Antibody edits against a starfish phospholipase A2

The surface this antibody Fv covers on phospholipase A2 AP-PLA2-I, from Acanthaster planci, takes in the N-terminal helix, a glycine-rich loop, an acidic stretch of helix and a neighboring segment bearing tryptophan and tyrosine. Every structure and binding outcome described here is computed, not measured.

Target sequence: NLYQFGKMVMCLGNLNVLEGLEYNGYGCYCGRGGKGTPLDDTDRCCKQHDECYERATDEMGCWSIETYATTYDYTKSKVSGKCTIKCKLESDYSRFTIRKKCKAFICECDRIGAQCFADKRSTFNRSLISYTKDKC

Starting antibody: VH: EVQLVQSGAEVKKPGASVKVSCKASGYTFTSHEMHWVRQAPGQGLEWIGGIIPYNGATKYRRKFQGRVTMTADTSTSTVYMELSSLRSEDTAVYYCTRDFQRKYDIMFDYWGQGTLVTVSS VL: DVQVTQSPSSLSASVGDRVTITCRSSQSIENFLGFNLLSWYLHKPGKAPQLLIYGGSRRDSGVPDRFSGSGSGTDFTLTISSLQPEDFATYYCLQFSLSPDTFGQGTKVEIK

Predicted starting complex, target first:
């Protein structure tokens, strides 16, 4: 779910809560909506994450609300200050777990997106926080 | 242009069943959920349930569980809602509506014209 | 199940009036990132409902600027800054955050 996604973002990027919230409304694609050309690599991460959620609903048969609200299983470990995130595979869920295909897929969307944010943090541009979407 | 066109009004007796259709056009049918909402006379809007046309998965409000069946025919881009064991309180206008998702936002953006179902002895 | 309560149930107003309608959820619908899956609809007898506001505060395309939405968590407000003749209708909020999807009971806006 979005809470779990936020925790991945903070762990992988070594960010505090305030820094994690900077992604909400960043550029043209981070946060709500999305159109136009992504403004930088961080914005491109958001576009790719949006497209992963679209595949969940369009190609995996997931409910739209599952992209935001399904609680998936993952492990978070920090060794020598380096965070690692591993999503539980669909096959590793209990046979009684409902919607486990979607849980596993959406977890991977979030992991990949959070890793993308961490990988591109060095070019993060604070002037794009809370960007006016009209300019997109 | 997105359009949702529903089948015509129905008059039914208590205990019967009704099947309402909703034909979609102007978008990729399998990429959006379809939901059903009704309004009984003098009452507010009530969510009944929804279906994923891609794989046929359904979810229903608990009070309708066991009486409602939703199906999708991808070859005709049509969703059906069947309500059984009709009672007088099932008299309502029934709407189909498309669920639209854009990251973090979910809304019912297009609605069918409504189908009046009247249940009377 | 989530309870969603609108206030008031009805009101009488004149053209040009400022109208405020509230929607209260029994549970918070705000996520960690501050997003609220709440929408507002206008419904007139004999017509399909019409989307006005989504995400708590965003106007749908073509919706006049006099409509605005605000709020977060449990308390949400629809404001009509200057009521027009076409705005006499019943207004519904809808939450999507918690299963099942839940409408408020409606607020009827009538001519004074």
């Amino acid at each position: 779910n979005l809470y779990q996604f936020g925790k991945m973002v903070m762990c992988l990027g070594n960010l505090n809560v305030l820094e994690g919230l900077e992604y909400n409304g960043y550029g043209c694609y981070c946060g709500r909506g999305g159109k136009g050309t992504p403004l930088d690599d961080t914005d491109r991460c958001c576009k790719q994450h949006d497209e992963c959620y679209e595949r969940a609903t369009d190609e995996m048969g997931c409910w739209s609300i599952e992209t935001y609200a399904t609680t998936y299983d993952y492990t978070k470990s920090k060794v020598s200050g380096k965070c690692t995130i591993k999503c539980k595979l669909e096959s590793d869920y209990s046979r009684f777990t409902i919607r486990k295909k979607c849980k596993a897929f959406i977890c991977e969307c979030d992991r990949i997106g959070a890793q993308c944010f961490a990988d591109k943090r060095s070019t993060f541009n604070r002037s794009l926080i809370s960007y006016t979407k009209d300019k997109c | 242009e997105v359009q949702l066109v529903q089948s015509g009004a129905e008059v039914k007796k208590p205990g019967a069943s009704v099947k309402v259709s909703c034909k979609a056009s102007g978008y990729t049918f399998t990429s959006h959920e379809m939901h059903w909402v009704r309004q009984a006379p003098g009452q507010g809007l009530e969510w009944i349930g929804g279906i994923i046309p891609y794989n046929g998965a359904t979810k229903y409000r608990r009070k309708f569980q066991g009486r409602v069946t939703m199906t999708a025919d991808t070859s005709t881009s049509t969703v059906y809602m069947e309500l059984s064991s009709l009672r007088s309180e099932d008299t309502a206008v029934y709407y189909c509506t498309r669920d639209f998702q854009r990251k973090y936002d979910i809304m019912f953006d297009y609605w069918g014209q409504g189908t009046l179902v009247t249940v009377s002895s | 199940d989530v309870q969603v309560t609108q206030s008031p149930s009805s009101l009488s107003a004149s053209v040009g009036d400022r109208v405020t309608i509230t929607c209260r959820s029994s549970q918070s619908i705000e996520n960690f990132l501050g997003f609220n899956l709440l929408s507002w609809y206008l419904h007139k007898p004999g017509k399909a409902p019409q989307l006005l506001i989504y995400g708590g505060s965003r106007r749908d395309s073509g919706v006049p600027d006099r409509f605005s939405g605000s709020g977060s968590g449990t308390d949400f407000t629809l404001t009509i800054s200057s009521l027009q003749p076409e705005d006499f209708a019943t207004y519904y909020c809808l939450q999507f955050s918690l299963s099942p999807d839940t409408f408020g009971q409606g607020t009827k806006v009538e001519i004074k």

Antibody residues carry H: for the heavy chain or L: for the light chain, and target residues have no prefix. Numbering is sequential along each chain. The parent is the best design so far.

Q: What happens with glycine in place of H:Lys103, a CDR-H3 residue that lies against Gly31, forms a salt bridge with Asp50 and hydrogen-bonds through its backbone to Tyr68?

A: Predicted binding is much weaker, and the parent stays. The mutant has no reliable pose, but losing the charge pair and loosening the loop are plausible causes.

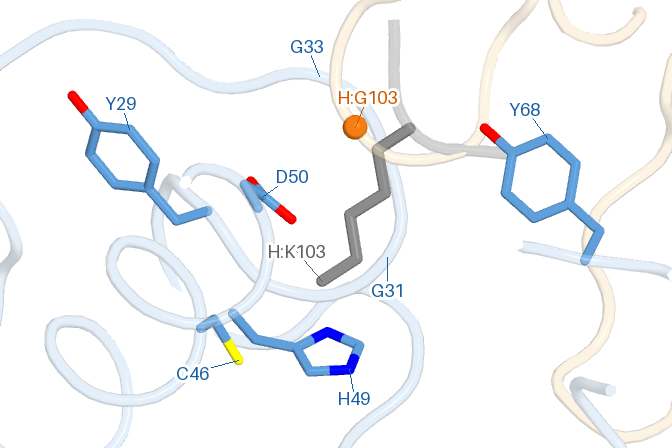
Glycine in place of H:Lys103 near Gly31, Asp50 and Tyr68, with the old side chain gray, the new residue orange and the target's residues blue. Throughout, dashed lines are the polar contacts of just the one model drawn; the text goes by what most predictions agree on, which may be fewer bonds.

Q: In CDR-L1, L:Phe32 rests on Tyr3 and Gly6 of the N-terminal helix. How does isoleucine fare in its place?

A: It scores below the parent and is dropped. Its placement is uncertain, though a smaller, branched side chain may cover the helix less well than a flat ring.

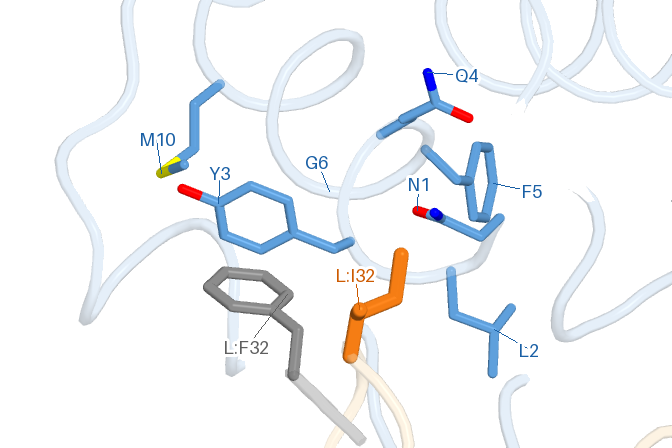
Isoleucine in place of L:Phe32, overlaid on the parent's pose beside Tyr3 and Gly6.

Q: What about asparagine in place of H:Gly50, histidine in place of H:Arg102 and aspartate in place of L:Arg58? The first two positions graze Trp63 and Gly34, respectively, while L:Arg58 presses against the like-charged Arg32.

A: This mutant comes out far behind in the prediction. Aspartate might seem a natural partner for Arg32, but with combined edits and no dependable pose, the cause stays open.

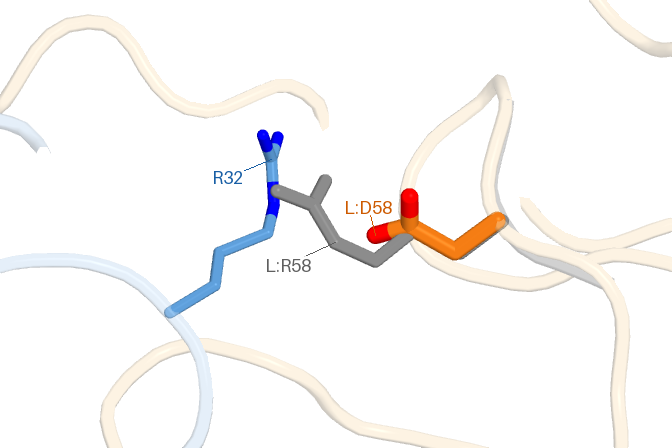
Aspartate in place of L:Arg58, overlaid on the parent's pose near Arg32.

Q: H:Tyr104 in CDR-H3 sits among Leu2, Gly31, Arg32 and Tyr68. What does methionine do in its place?

A: Predicted affinity is far lower, and the complex is poorly defined. Methionine probably gives up the ring's packing without adding a polar interaction in return.

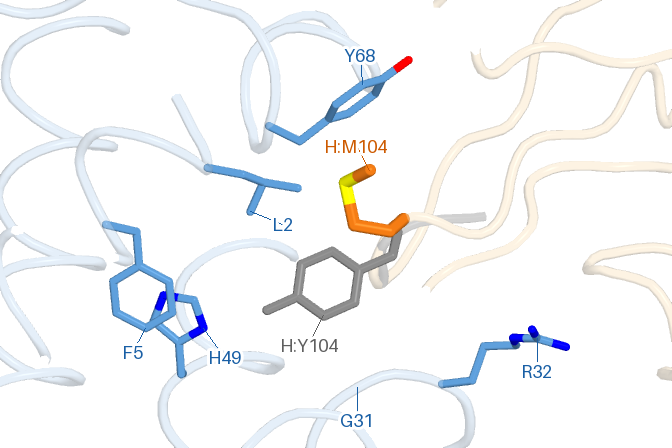
Methionine in place of H:Tyr104 among Leu2, Gly31, Arg32 and Tyr68.

Q: And alanine in place of H:Tyr104, among the same neighbors?

A: It too scores far below the parent, which is kept. No trustworthy pose emerges, but a methyl group likely leaves this space largely empty.

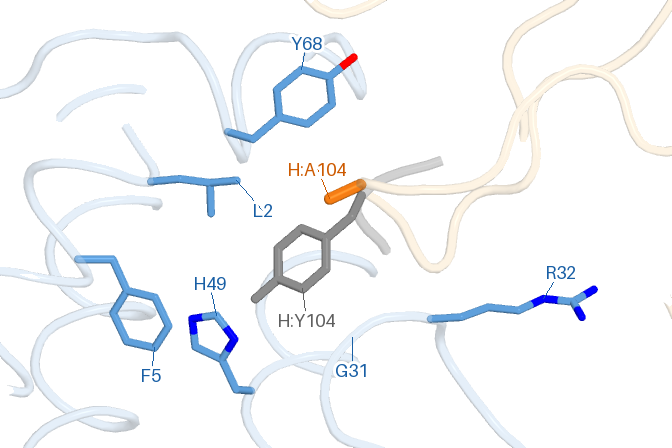
Alanine in place of H:Tyr104, with Leu2, His49 and Tyr68.

Q: What follows from asparagine in place of H:Lys103, the partner of Asp50?

A: The mutant is predicted to bind worse, so lysine stays. Its contacts are uncertain, but a short, neutral amide cannot reproduce the salt bridge, which may explain the loss.

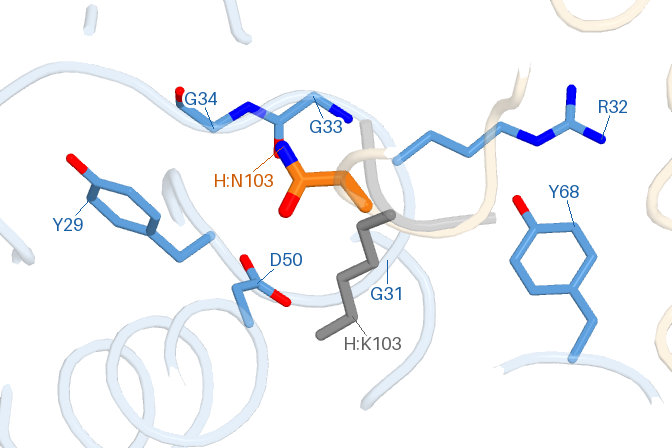
Asparagine in place of H:Lys103 near Gly31, Asp50 and Tyr68.

Q: How does arginine do in place of L:Phe32, the ring against Tyr3 and Gly6?

A: Predicted binding is much weaker, with no settled pose. A charged group is probably a poor match for this largely nonpolar face of the helix.

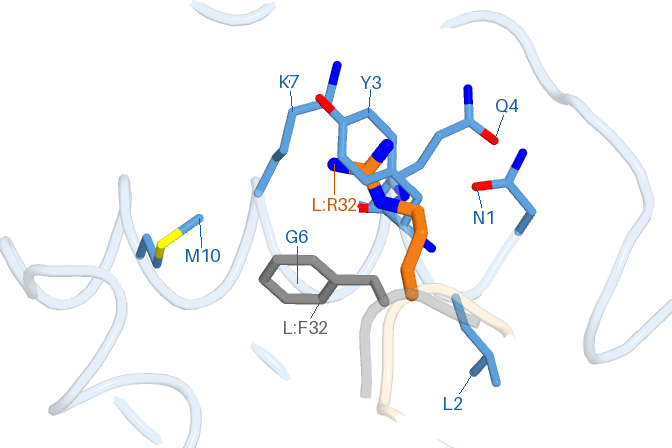
Arginine in place of L:Phe32, overlaid on the parent's pose near Tyr3, Gly6 and Lys7.

Q: What comes of aspartate in place of H:Ile52, proline in place of H:Asp105 and tyrosine in place of L:Phe32? In the parent, the isoleucine covers Gly61, Cys62 and Trp63, H:Asp105 pairs with Arg32, and the phenylalanine meets Tyr3 and Gly6.

A: The mutant scores far below the parent and cannot be placed with confidence. A buried charge, a constrained loop or the added hydroxyl could each contribute.

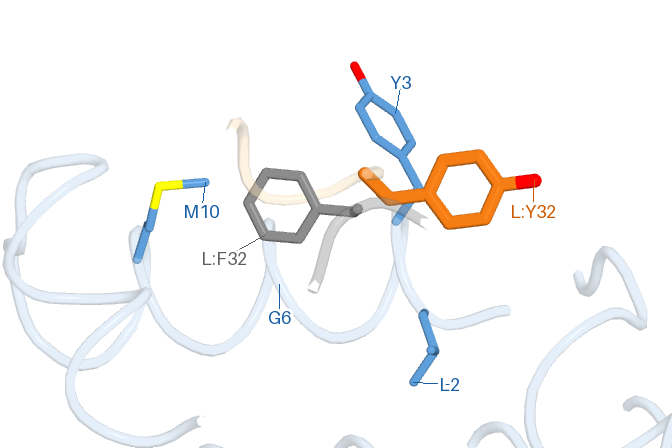
Tyrosine in place of L:Phe32 beside Leu2, Tyr3, Gly6 and Met10.

Q: What happens with arginine in place of H:Tyr104, which touches Leu2, Gly31, Arg32 and Tyr68?

A: Predicted binding is stronger, and this mutant becomes the parent. Arginine keeps contact with Gly31, hydrogen-bonds to His49 and takes over the Asp50 salt bridge from H:Lys103, which now touches Gly34. L:Phe35 picks up Leu2 and Tyr68, while H:Asp105 loses its salt bridge to Arg32 and L:Phe32 leaves Tyr3. The new polar bonds, unavailable to methionine or alanine in this form, likely more than repay the lost ring.

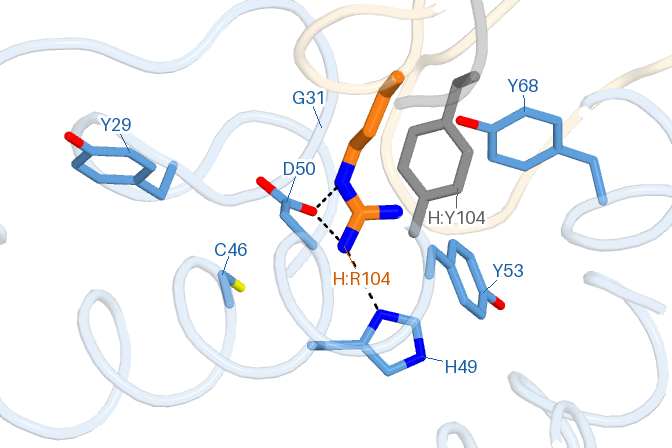
Arginine in place of H:Tyr104 near Gly31, His49 and Asp50.

Q: What about leucine in place of H:Tyr54, leucine in place of H:Gln101 and phenylalanine in place of L:Leu33? In the parent, H:Tyr54 in CDR-H2 touches Gly61, H:Gln101 meets Ser64 and hydrogen-bonds to Thr67 and Tyr68, and L:Leu33 lies on Phe5 and Gly31.

A: This mutant comes out far ahead in the prediction, and all three edits pass into the parent. H:Leu54 rests on Glu59, and H:Leu101 on Thr57 and Ser64. L:Phe33 covers Phe5, Gly6 and Asn24, with a backbone hydrogen bond to the last. Elsewhere, H:Ser31 reaches Asp58 and H:Lys103 bonds backbone to backbone with Gly33. Better nonpolar fit may outweigh the glutamine's lost bonds, though no single edit can be credited.

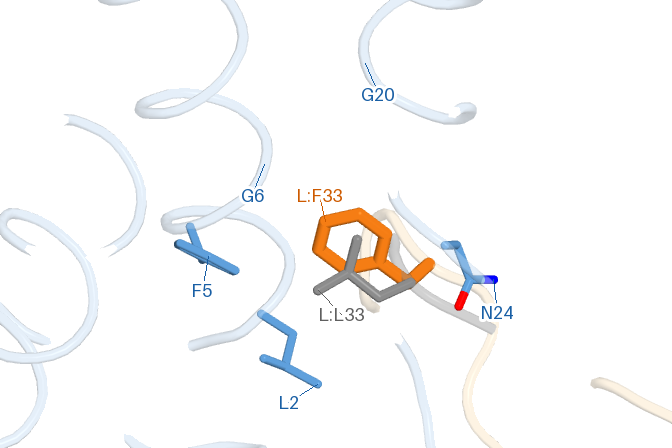
Phenylalanine in place of L:Leu33 near Phe5, Gly6 and Asn24, with the previous antibody overlaid on the new pose.

Q: How does a mutant fare with glutamate in place of H:Asp105, isoleucine in place of L:Phe35 and phenylalanine in place of L:Ser99? H:Asp105 leans on Arg32, L:Phe35 spans Leu2, Gly31, Arg32 and Tyr68, and L:Ser99 makes no consistent contact.

A: Predicted affinity is much lower, so the parent stays. Glutamate forms a salt bridge with Arg32, but isoleucine keeps only Leu2 and Tyr68, and L:Gly55 loses its backbone bond to Arg32. L:Phe99 finds no steady partner. Reduced coverage of the glycine-rich loop may cost more than the charge pair returns.

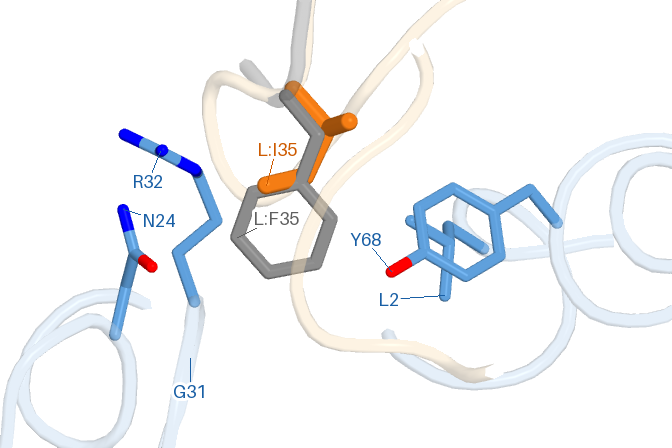
Isoleucine in place of L:Phe35 among Leu2, Gly31, Arg32 and Tyr68.

Q: What results from valine in place of L:Asn31, aspartate in place of L:Ser57 and arginine in place of L:Ser97? L:Asn31 touches Leu2, L:Ser57 has no regular partner, and L:Ser97 brushes Ile65.

A: The mutant is predicted to bind far worse and is set aside. Valine meets Leu2 and Tyr68, but aspartate only skims Arg32, and arginine only skims Ile65 and Ala69. Packing is lost between H:Arg104 and Asp50, H:Ile106 and Tyr68, and L:Ile29 and Ala69, suggesting that the edits together unsettle the wider interface.

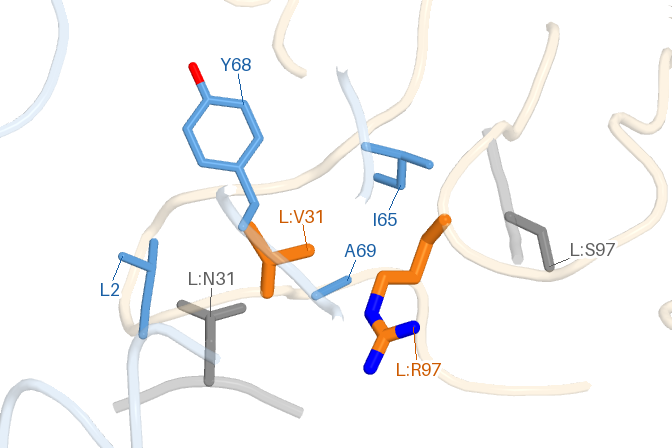
Valine in place of L:Asn31 and arginine in place of L:Ser97 near Leu2, Ile65, Tyr68 and Ala69, with the parent overlaid on the new pose.

Q: What about glycine in place of H:Lys103, glutamate in place of H:Asp105 and phenylalanine in place of L:Ser99? The lysine now lies along Gly33 and Gly34, hydrogen-bonding to both and to Glu54. H:Asp105 touches Arg32, and L:Ser99 has no lasting contact.

A: It scores below the parent, which stands. Glycine keeps the backbone bonds to Gly33 and Glu54 but loses the lysine's packing and its bond to Gly34. Glutamate only grazes the target, and L:Phe99 again has no steady partner. A looser hold on the loop is a plausible cause, although the edits cannot be separated.

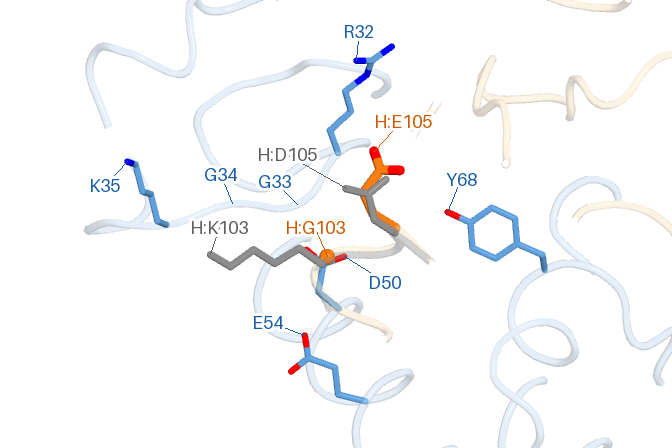
Glycine in place of H:Lys103 and glutamate in place of H:Asp105 near Arg32, Gly33, Gly34 and Glu54.

Q: What happens with tyrosine in place of H:Leu54, glutamate in place of H:Asp99 and tyrosine in place of H:Arg104? The leucine touches Glu59, the aspartate hydrogen-bonds to Ser64, and the arginine engages His49, Asp50 and Tyr68.

A: Predicted binding is weaker, and the parent is kept. H:Tyr54 adds a bond to the Glu59 backbone, and H:Glu99 still bonds to Ser64. H:Tyr104 returns to Leu2, Gly31, Arg32 and Tyr68. Losing the bonds to His49 and Asp50 likely contributes, in line with the earlier single edit there.

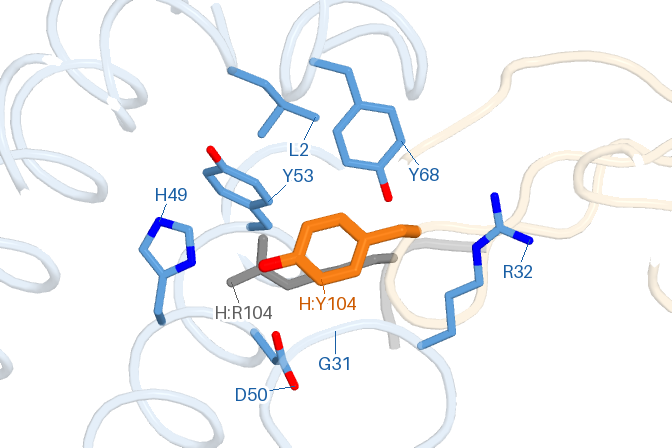
Tyrosine in place of H:Arg104, with Gly31, His49, Asp50 and Tyr68.

The best design overall carries H:Leu54, H:Leu101, H:Arg104 and L:Phe33. Its predicted binding is much stronger than the starting antibody's, and its interface is modelled with moderate confidence.

Final antibody: VH: EVQLVQSGAEVKKPGASVKVSCKASGYTFTSHEMHWVRQAPGQGLEWIGGIIPLNGATKYRRKFQGRVTMTADTSTSTVYMELSSLRSEDTAVYYCTRDFLRKRDIMFDYWGQGTLVTVSS VL: DVQVTQSPSSLSASVGDRVTITCRSSQSIENFFGFNLLSWYLHKPGKAPQLLIYGGSRRDSGVPDRFSGSGSGTDFTLTISSLQPEDFATYYCLQFSLSPDTFGQGTKVEIK

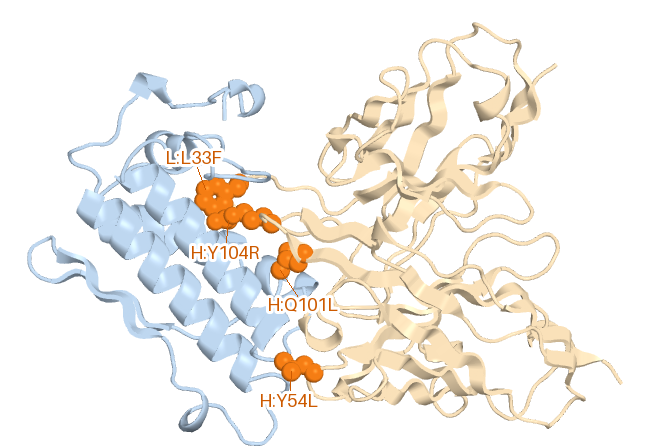
The final complex, with the target pale blue, the antibody pale orange and the changed side chains as orange spheres.

Against this target, the predictions favor long, positive side chains in CDR-H3: H:Arg104 reaching His49 and Asp50, and H:Lys103 along the glycine-rich loop. They also favor aromatic rings in CDR-L1, with L:Phe32 on the nonpolar patch of Gly6, Met10, Val17, Gly20 and Leu21. Support for L:Phe33 on the N-terminal helix, L:Phe35 across Gly31 and Arg32, and the nonpolar H:Leu54 and H:Leu101 comes only from combined edits. Around Trp63 and Ser64, the model retains packing from H:Ile52 and H:Ile106 and hydrogen bonds from H:Glu33 and H:Asp99.

The predictions disfavor shortening H:Lys103, putting methionine or alanine at H:104, and putting isoleucine or arginine at L:32. Mutants that introduce an acidic residue near Arg32 also all score below their parents, though each carries other edits, so an apparent charge match alone is a poor guide here.